Minibinder variants against an Actinomycetes pyridoxamine 5'-phosphate oxidase N-terminal domain-containing protein

A tryptophan on a target loop marks this site on the pyridoxamine 5'-phosphate oxidase N-terminal domain-containing protein from Actinomycetes. The site also offers tyrosine rings, a charged patch of arginine and aspartate, and loop backbone available for hydrogen bonding. All structures and binding outcomes here come from computation, not experiment.

Target sequence: MTTSGNVDTKQAPTTEPAWIFSYTATGPSLDWAWADERLSKARNFWLATPGPDGMPVCRPMWGFWQDNALWFSTVNRMTDHLQNDGRVVLHTESGDEVVIIEGKAERLFGKDLLQVISTGYREKYGHETVATDEGVFTPQGYGGPGYRLVPVKALGWVAPEFGTATRWTFPA

Starting binder, 64 residues: SRLEDVIEFLEEADFWMLMGYLSKHLDVARELVEILREIVRKDPDVSRYVKATLKATEAFLANQ

Here is the predicted structure of the unmutated complex.
């Protein structure tokens, strides 16, 4: 269905049903707005990164969802993993209202981009940070790189209504 | 040991979540600093994440 006359200043990903076990399996696919709301409201996220020997490592972390991306900084083993391989999986906390993002974490450089993270951490978590050209730091200079997770695709569903299972595909 | 457990935790925990927690629990932050100082004293080549956490927490406490 096409709609004309409505302007969306930020294009949503394409939406497809993801549940195909039954030829009659239906339920309304979830709108991207449903997933976007959950990503925007989540206080914490779970991020899975590829370990150096292929073992996935999944840990909770701070971050904020903005402009169809997760903006975050990390200073732990995941920093080392992302330096080697930026492919990641992100998901919210709920196993009942499920949102899973597959994408790439891109390291950010430049104070203007990193200021987005610093501002978001202050606004969302009340935590003061300083953006530099290299990363996000405490005022005394301790911290690490900042990243933007750029999604490639996402999956979502509302258990146990698996007919709601939805795949979202993001522009390249 | 307790010191090894702390090192392992700091390798895994999100730095910013931890700093956020410590900023609201200064008694825990002071205890952690003492533990981290001992860790670094015993092994100056310990993980950079342990050292970063120590220095960040010390600086935070100094501004309280």

In the starting model, binder Glu11 and Glu12 on helix 1 meet target Arg77, and a short loop leads into helix 2, where binder Trp16 and Met17 lie against target Trp62. Helix 4 runs from target Asp80 to Tyr142 and Gln140. Each mutant is made from and compared with the template, the best design so far.

1. W16G is predicted to be deleterious. In the template, this helix 2 tryptophan nestles among target Trp62, Tyr121, His127, Thr129 and the strand from Val136 to Thr138, and hydrogen-bonds to Ser73. The mutant cannot be placed reliably on the target, probably because glycine leaves that largely aromatic pocket empty. Trp16 stays.

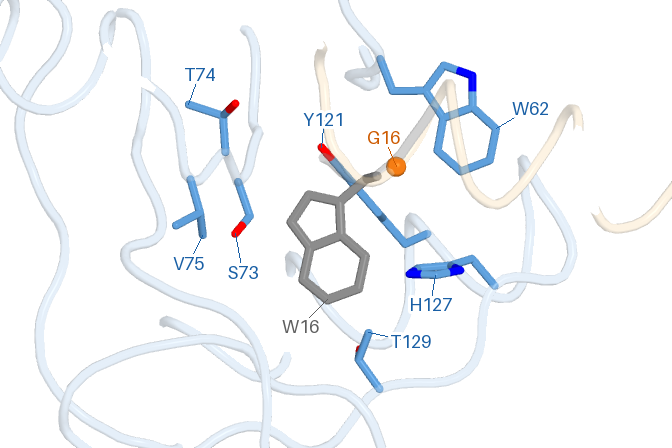
W16G, with the old side chain in gray, the new residue in orange and target residues in blue, including Trp62, Ser73, Tyr121 and His127. Only one of the repeated predictions is pictured each time, with dashes for its possible hydrogen bonds; a bond that most other predictions lack is treated as absent in the text.

2. With D14S and M19E, predicted binding is reduced. Binder Asp14, in the loop, originally rests on target Met61, while Met19 in helix 2 only grazes target His127. The mutant's binding mode is uncertain, so neither the charge removed nor the charge added can be blamed alone. Both edits are dropped.

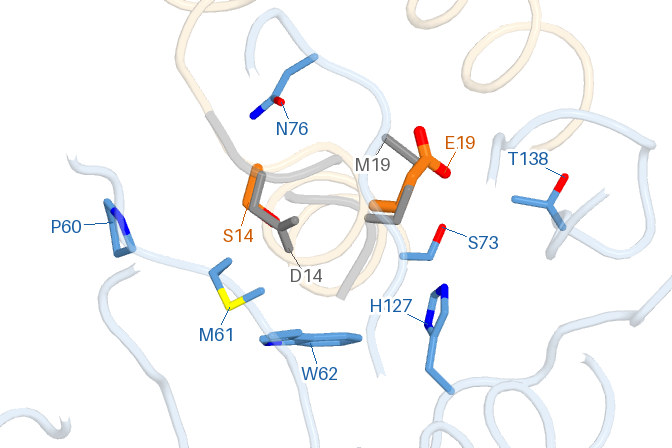
D14S and M19E, with target residues including Met61, Trp62 and His127.

3. M17L is predicted to be neutral. On helix 2, leucine keeps methionine's contacts with target Met61 and Trp62 and adds Pro60, while binder Tyr49 loses its hydrogen bond to target Asp80. One medium-sized hydrophobic side chain appears to serve as well as the other. The template keeps Met17.

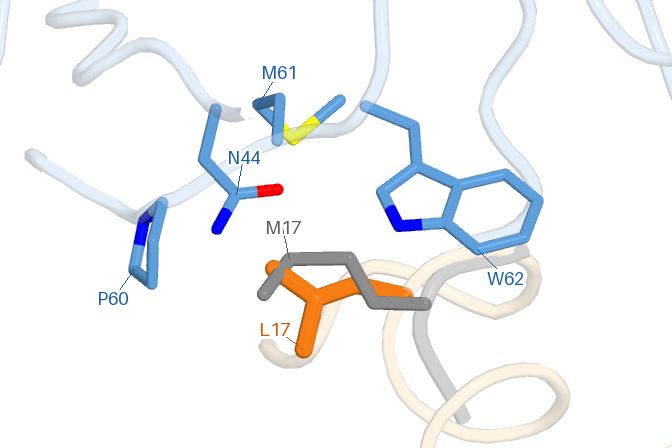
M17L beside target Asn44, Pro60, Met61 and Trp62.

4. A56V leaves predicted binding unchanged. Alanine on helix 4 touches target Tyr142, and the larger valine also reaches Thr138. Binder Ala52 comes against Tyr142 too, but binder Arg48 and Tyr49 lose their salt bridge and hydrogen bond to target Asp80. The gains and losses may cancel, and the edit is not kept.

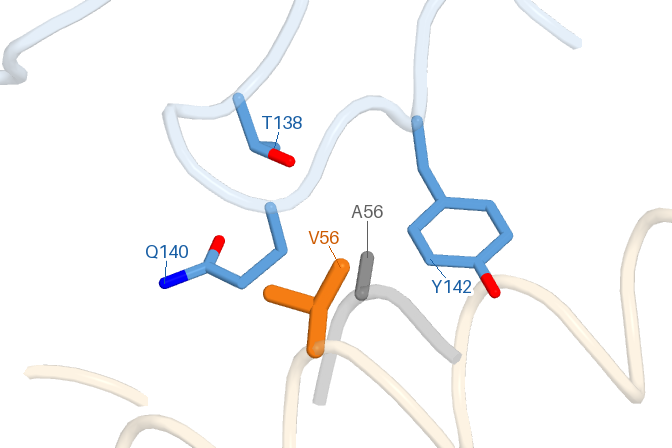
A56V with target Thr138, Gln140 and Tyr142.

5. The mutant carrying D14M and W16F is predicted to bind far worse. No dependable model shows what replaces the loop aspartate's contact with target Met61 or the tryptophan's contacts in the pocket. Phenylalanine is smaller than tryptophan and cannot hydrogen-bond to target Ser73 through its ring, a plausible cause, although D14M may contribute. The template stands.

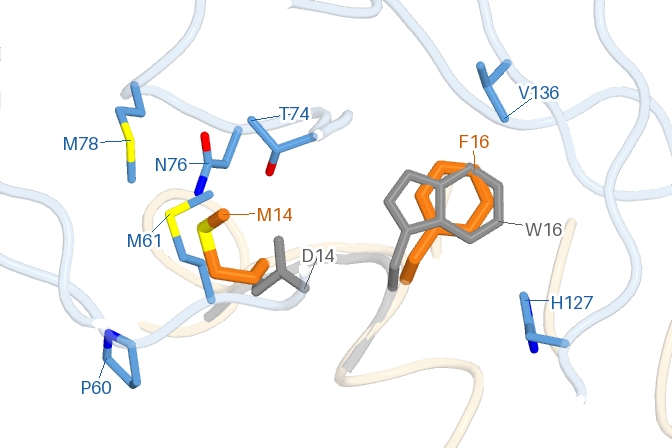
W16F and D14M, with target residues including Met61, Thr74, His127 and Val136.

6. For M17S, predicted affinity stays about the same. Serine still touches target Trp62 but gives up Met61, and binder Trp16 gains a contact with target Gly143. Since both leucine and a small polar residue are tolerated, hydrophobic packing at position 17 seems to contribute little. Met17 remains.

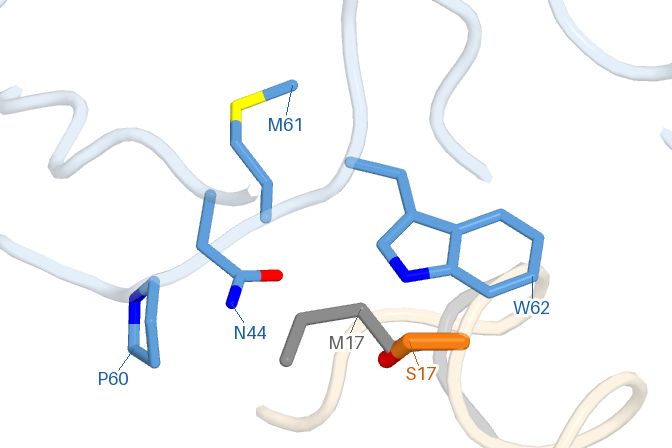
M17S beside target Asn44, Pro60, Met61 and Trp62.

7. A13T is predicted to be beneficial. This loop residue makes the same backbone hydrogen bond to target Asn76 before and after, and the changes fall on its neighbours: binder Asp14 gains a hydrogen bond to target Thr74, while binder Glu12 loses its backbone bond to Asn76. The β-branched threonine may favor a loop shape that presents Asp14 better. A13T enters the template.

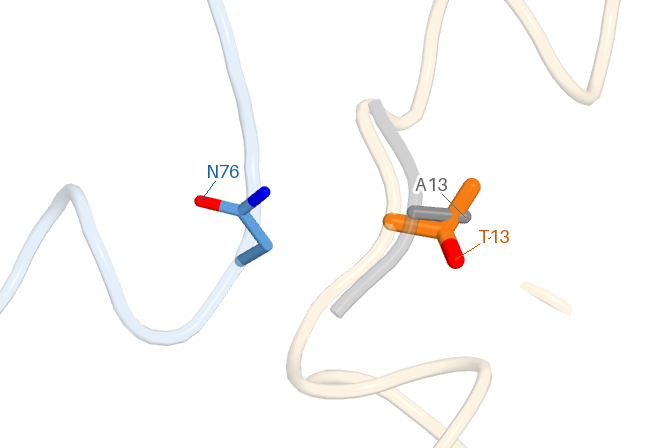
A13T next to target Asn76.

8. With Y49F, predicted binding is unchanged. Either ring at this helix 4 position lies against target Val75, Asn76 and Arg77, but removing the hydroxyl removes hydrogen bonds to the Asn76 backbone and to Asp80. Those bonds may gain little over the ones the same groups can make with water. Tyr49 is retained.

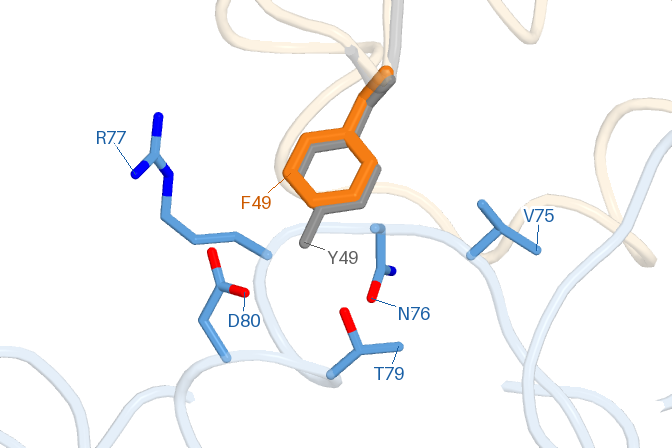
Y49F with target Val75, Asn76, Arg77, Thr79 and Asp80.

9. G20L and A56W together make predicted affinity decrease sharply. In the template, Gly20 on helix 2 sits at the fringe of target Trp62 and His127, and binder Ala56 rests on target Tyr142. The mutant yields no trustworthy complex. Either bulky replacement could hold its helix away from the target, but their effects cannot be separated, and neither is kept.

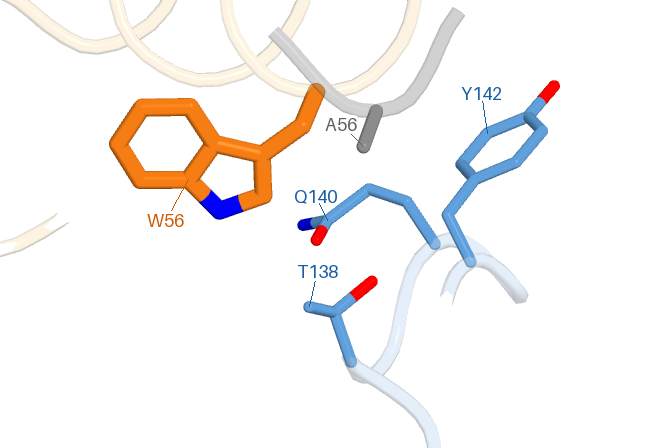
A56W with target Thr138, Gln140 and Tyr142.

10. A56E is predicted to be neutral. Glutamate keeps the contact with target Tyr142 and adds packing and a hydrogen bond with Thr138. Elsewhere, binder Glu12 regains its backbone bond to target Asn76, and binder Trp16 and Met17 reach target Val75 and Asn44, respectively. Perhaps offsetting this, binder Asp14, Arg48 and Tyr49 lose their respective links to target Thr74, Asp80 and Arg77. Ala56 stays.

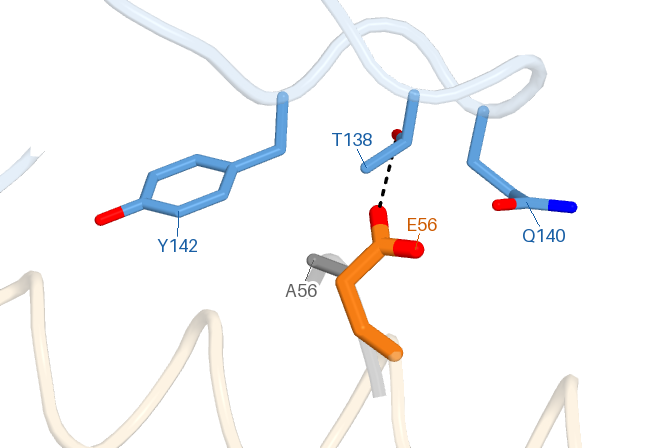
A56E with target Thr138, Gln140 and Tyr142.

11. With L10V and N63A, predicted affinity increases. Position 10 on helix 1 only brushes target Asn76, and position 63 on helix 4 only brushes target Gln140, both before and after, so their own contacts do not explain the result. The effect may be indirect: binder Phe15 gains a backbone hydrogen bond to target Thr74, although binder Glu12 loses its salt bridge to target Arg77. Both edits are carried forward, with neither credited alone.

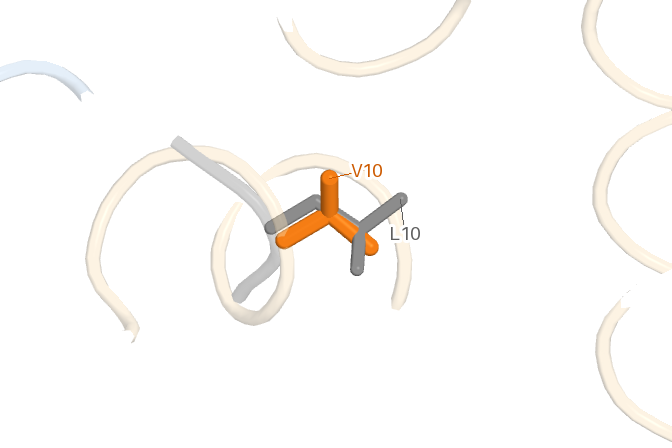
L10V, with no target residue close enough to be drawn.

12. F15L is predicted to bind worse. At the start of helix 2, phenylalanine touches target Val75 and Thr138 while its backbone hydrogen-bonds to Thr74. Leucine keeps only the Val75 contact, which suggests that the ring's reach helps seat the backbone against the target loop. The template keeps Phe15.

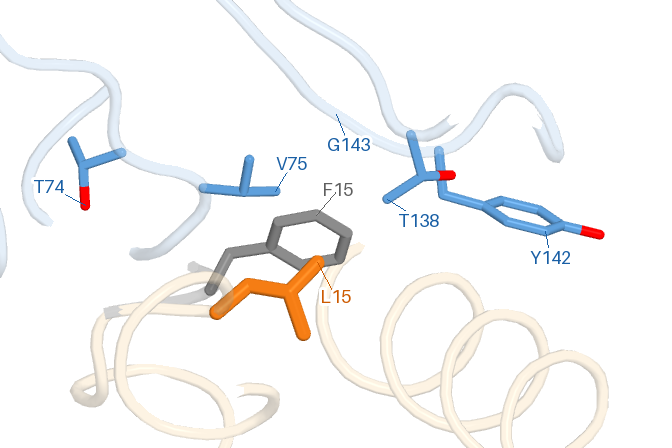
F15L, with target residues including Thr74, Val75 and Thr138.

13. The combination of D14A and M19F is predicted to be strongly deleterious. Alanine still touches target Met61 but lacks aspartate's hydrogen bonds to Thr74 and the Trp62 backbone, and binder Phe15 loses its backbone bond to Thr74 as well. Phenylalanine at 19 packs against target His127 and Thr138, where methionine made scant contact. Loss of the polar network is the likelier cause, though M19F is not tested alone. Both edits are discarded.

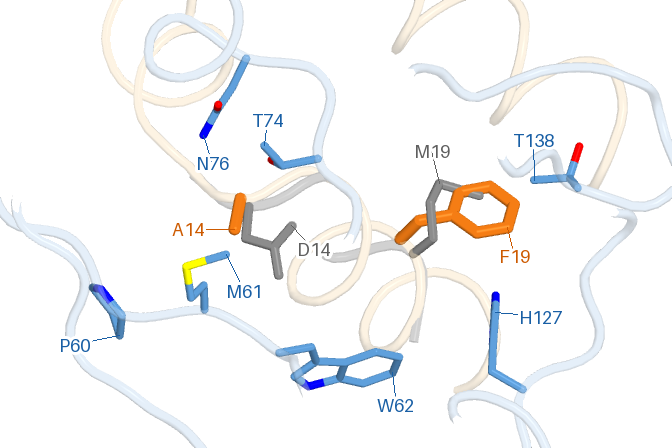
D14A and M19F, with target residues including Met61, Trp62, Thr74, His127 and Thr138.

14. With A56K, predicted binding is greatly reduced. Alanine lies against target Tyr142, whereas the lysine mutant is modelled too uncertainly to assign contacts. Valine and glutamate are tolerated on earlier templates, so the trouble may be lysine's positive charge or extra length, rather than any increase in size. Ala56 remains.

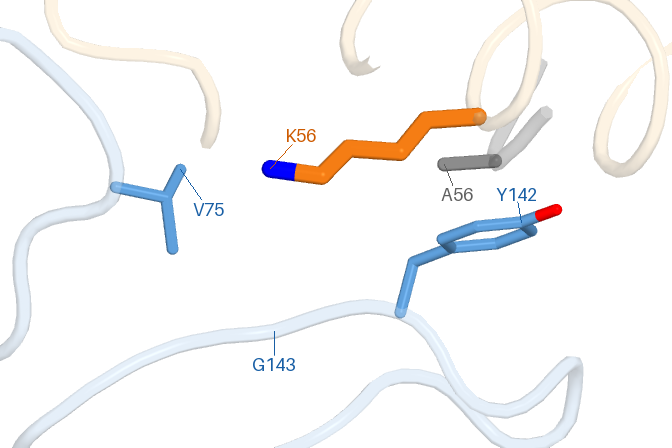
A56K with target Val75, Tyr142 and Gly143.

15. M17F with R48H lowers predicted affinity. The new ring keeps target Pro60 and Trp62 and trades Met61 for Asn44, while histidine on helix 4 loses arginine's salt bridge to target Asp80 and finds no lasting partner. Binder Phe15 gains target Tyr142 but loses its backbone bond to Thr74. The salt bridge also disappears in neutral mutants 4 and 10, which hints that the disturbance on helix 2 matters more, but neither edit is isolated. The template stands.

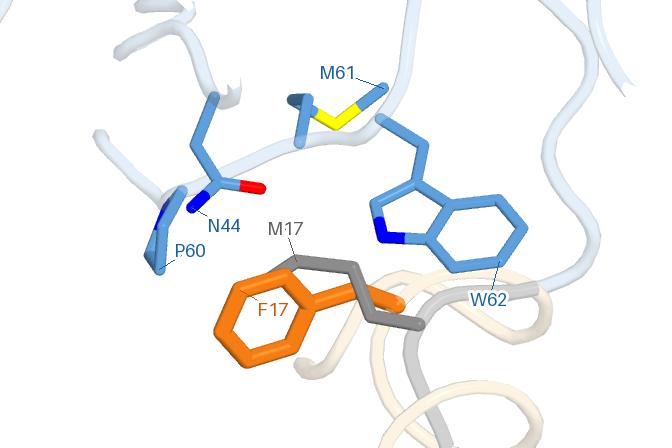
M17F beside target Asn44, Pro60, Met61 and Trp62.

16. A52H is predicted to bind far better. Alanine at this helix 4 position scarcely reaches target Tyr142. Histidine fits against Val75, Tyr142 and Gly143 and hydrogen-bonds to the Gly143 backbone. Its flat, polar ring probably fills a gap between the target's loop and strand while satisfying a backbone group there. A52H joins the template.

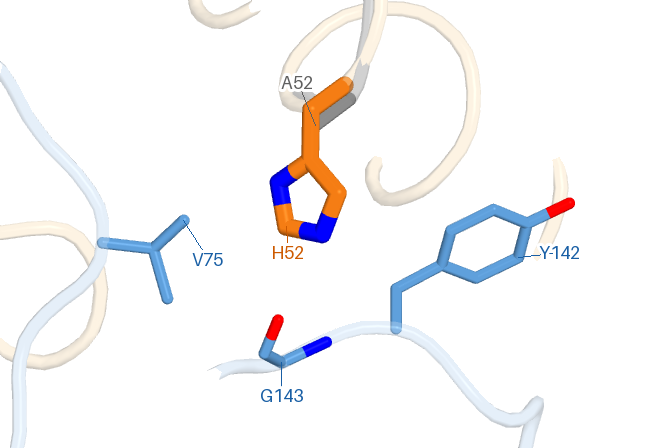
A52H with target Val75, Tyr142 and Gly143.

17. Y49F, made on the new template, again leaves predicted binding unchanged. The ring stays on target Val75, Asn76 and Arg77, but contact with Asp80 goes, along with the hydrogen bonds to Thr79, Asp80 and the Asn76 backbone. Binder Ala63 gains a contact with target Gln140. The hydroxyl thus appears dispensable in both backgrounds, and the edit is not adopted.

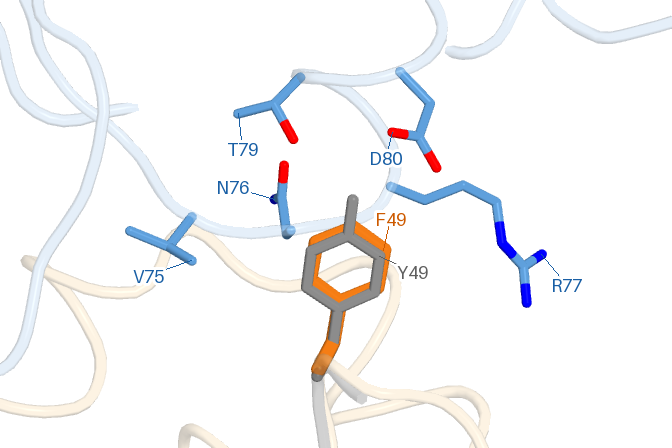
Y49F among target Val75, Asn76, Arg77, Thr79 and Asp80.

The best design overall is mutant 16, which carries L10V, A13T, A52H and N63A. It is predicted to bind far better than the starting binder, and its interface is modelled with confidence.

Final sequence: SRLEDVIEFVEETDFWMLMGYLSKHLDVARELVEILREIVRKDPDVSRYVKHTLKATEAFLAAQ

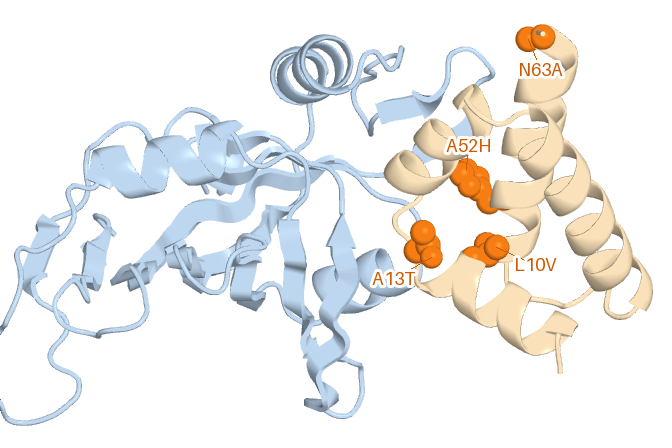
The whole final complex, with the target in pale blue, the binder in pale orange and side chains that differ from the start as orange spheres.

The predictions favor a binder that fills the pocket beside target Trp62 with a tryptophan at position 16 and sets a histidine at 52 against target Val75, Tyr142 and Gly143. They also favor a hydrogen-bonded fit to target Thr74, with threonine at binder position 13, aspartate at 14 and phenylalanine at 15, although Asp14 is only ever replaced alongside another edit. Binder Val10 and Ala63 help as a pair at the margins.

Other binder positions are more forgiving in the models: 17 accepts methionine, leucine or serine, 49 accepts tyrosine or phenylalanine, and 56 accepts alanine, valine or glutamate. The predictions argue against shrinking Trp16, replacing the Phe15 ring with leucine or placing lysine at 56. They also disfavor the paired edits that remove Asp14, add bulk at both 20 and 56, or combine phenylalanine at 17 with histidine at 48.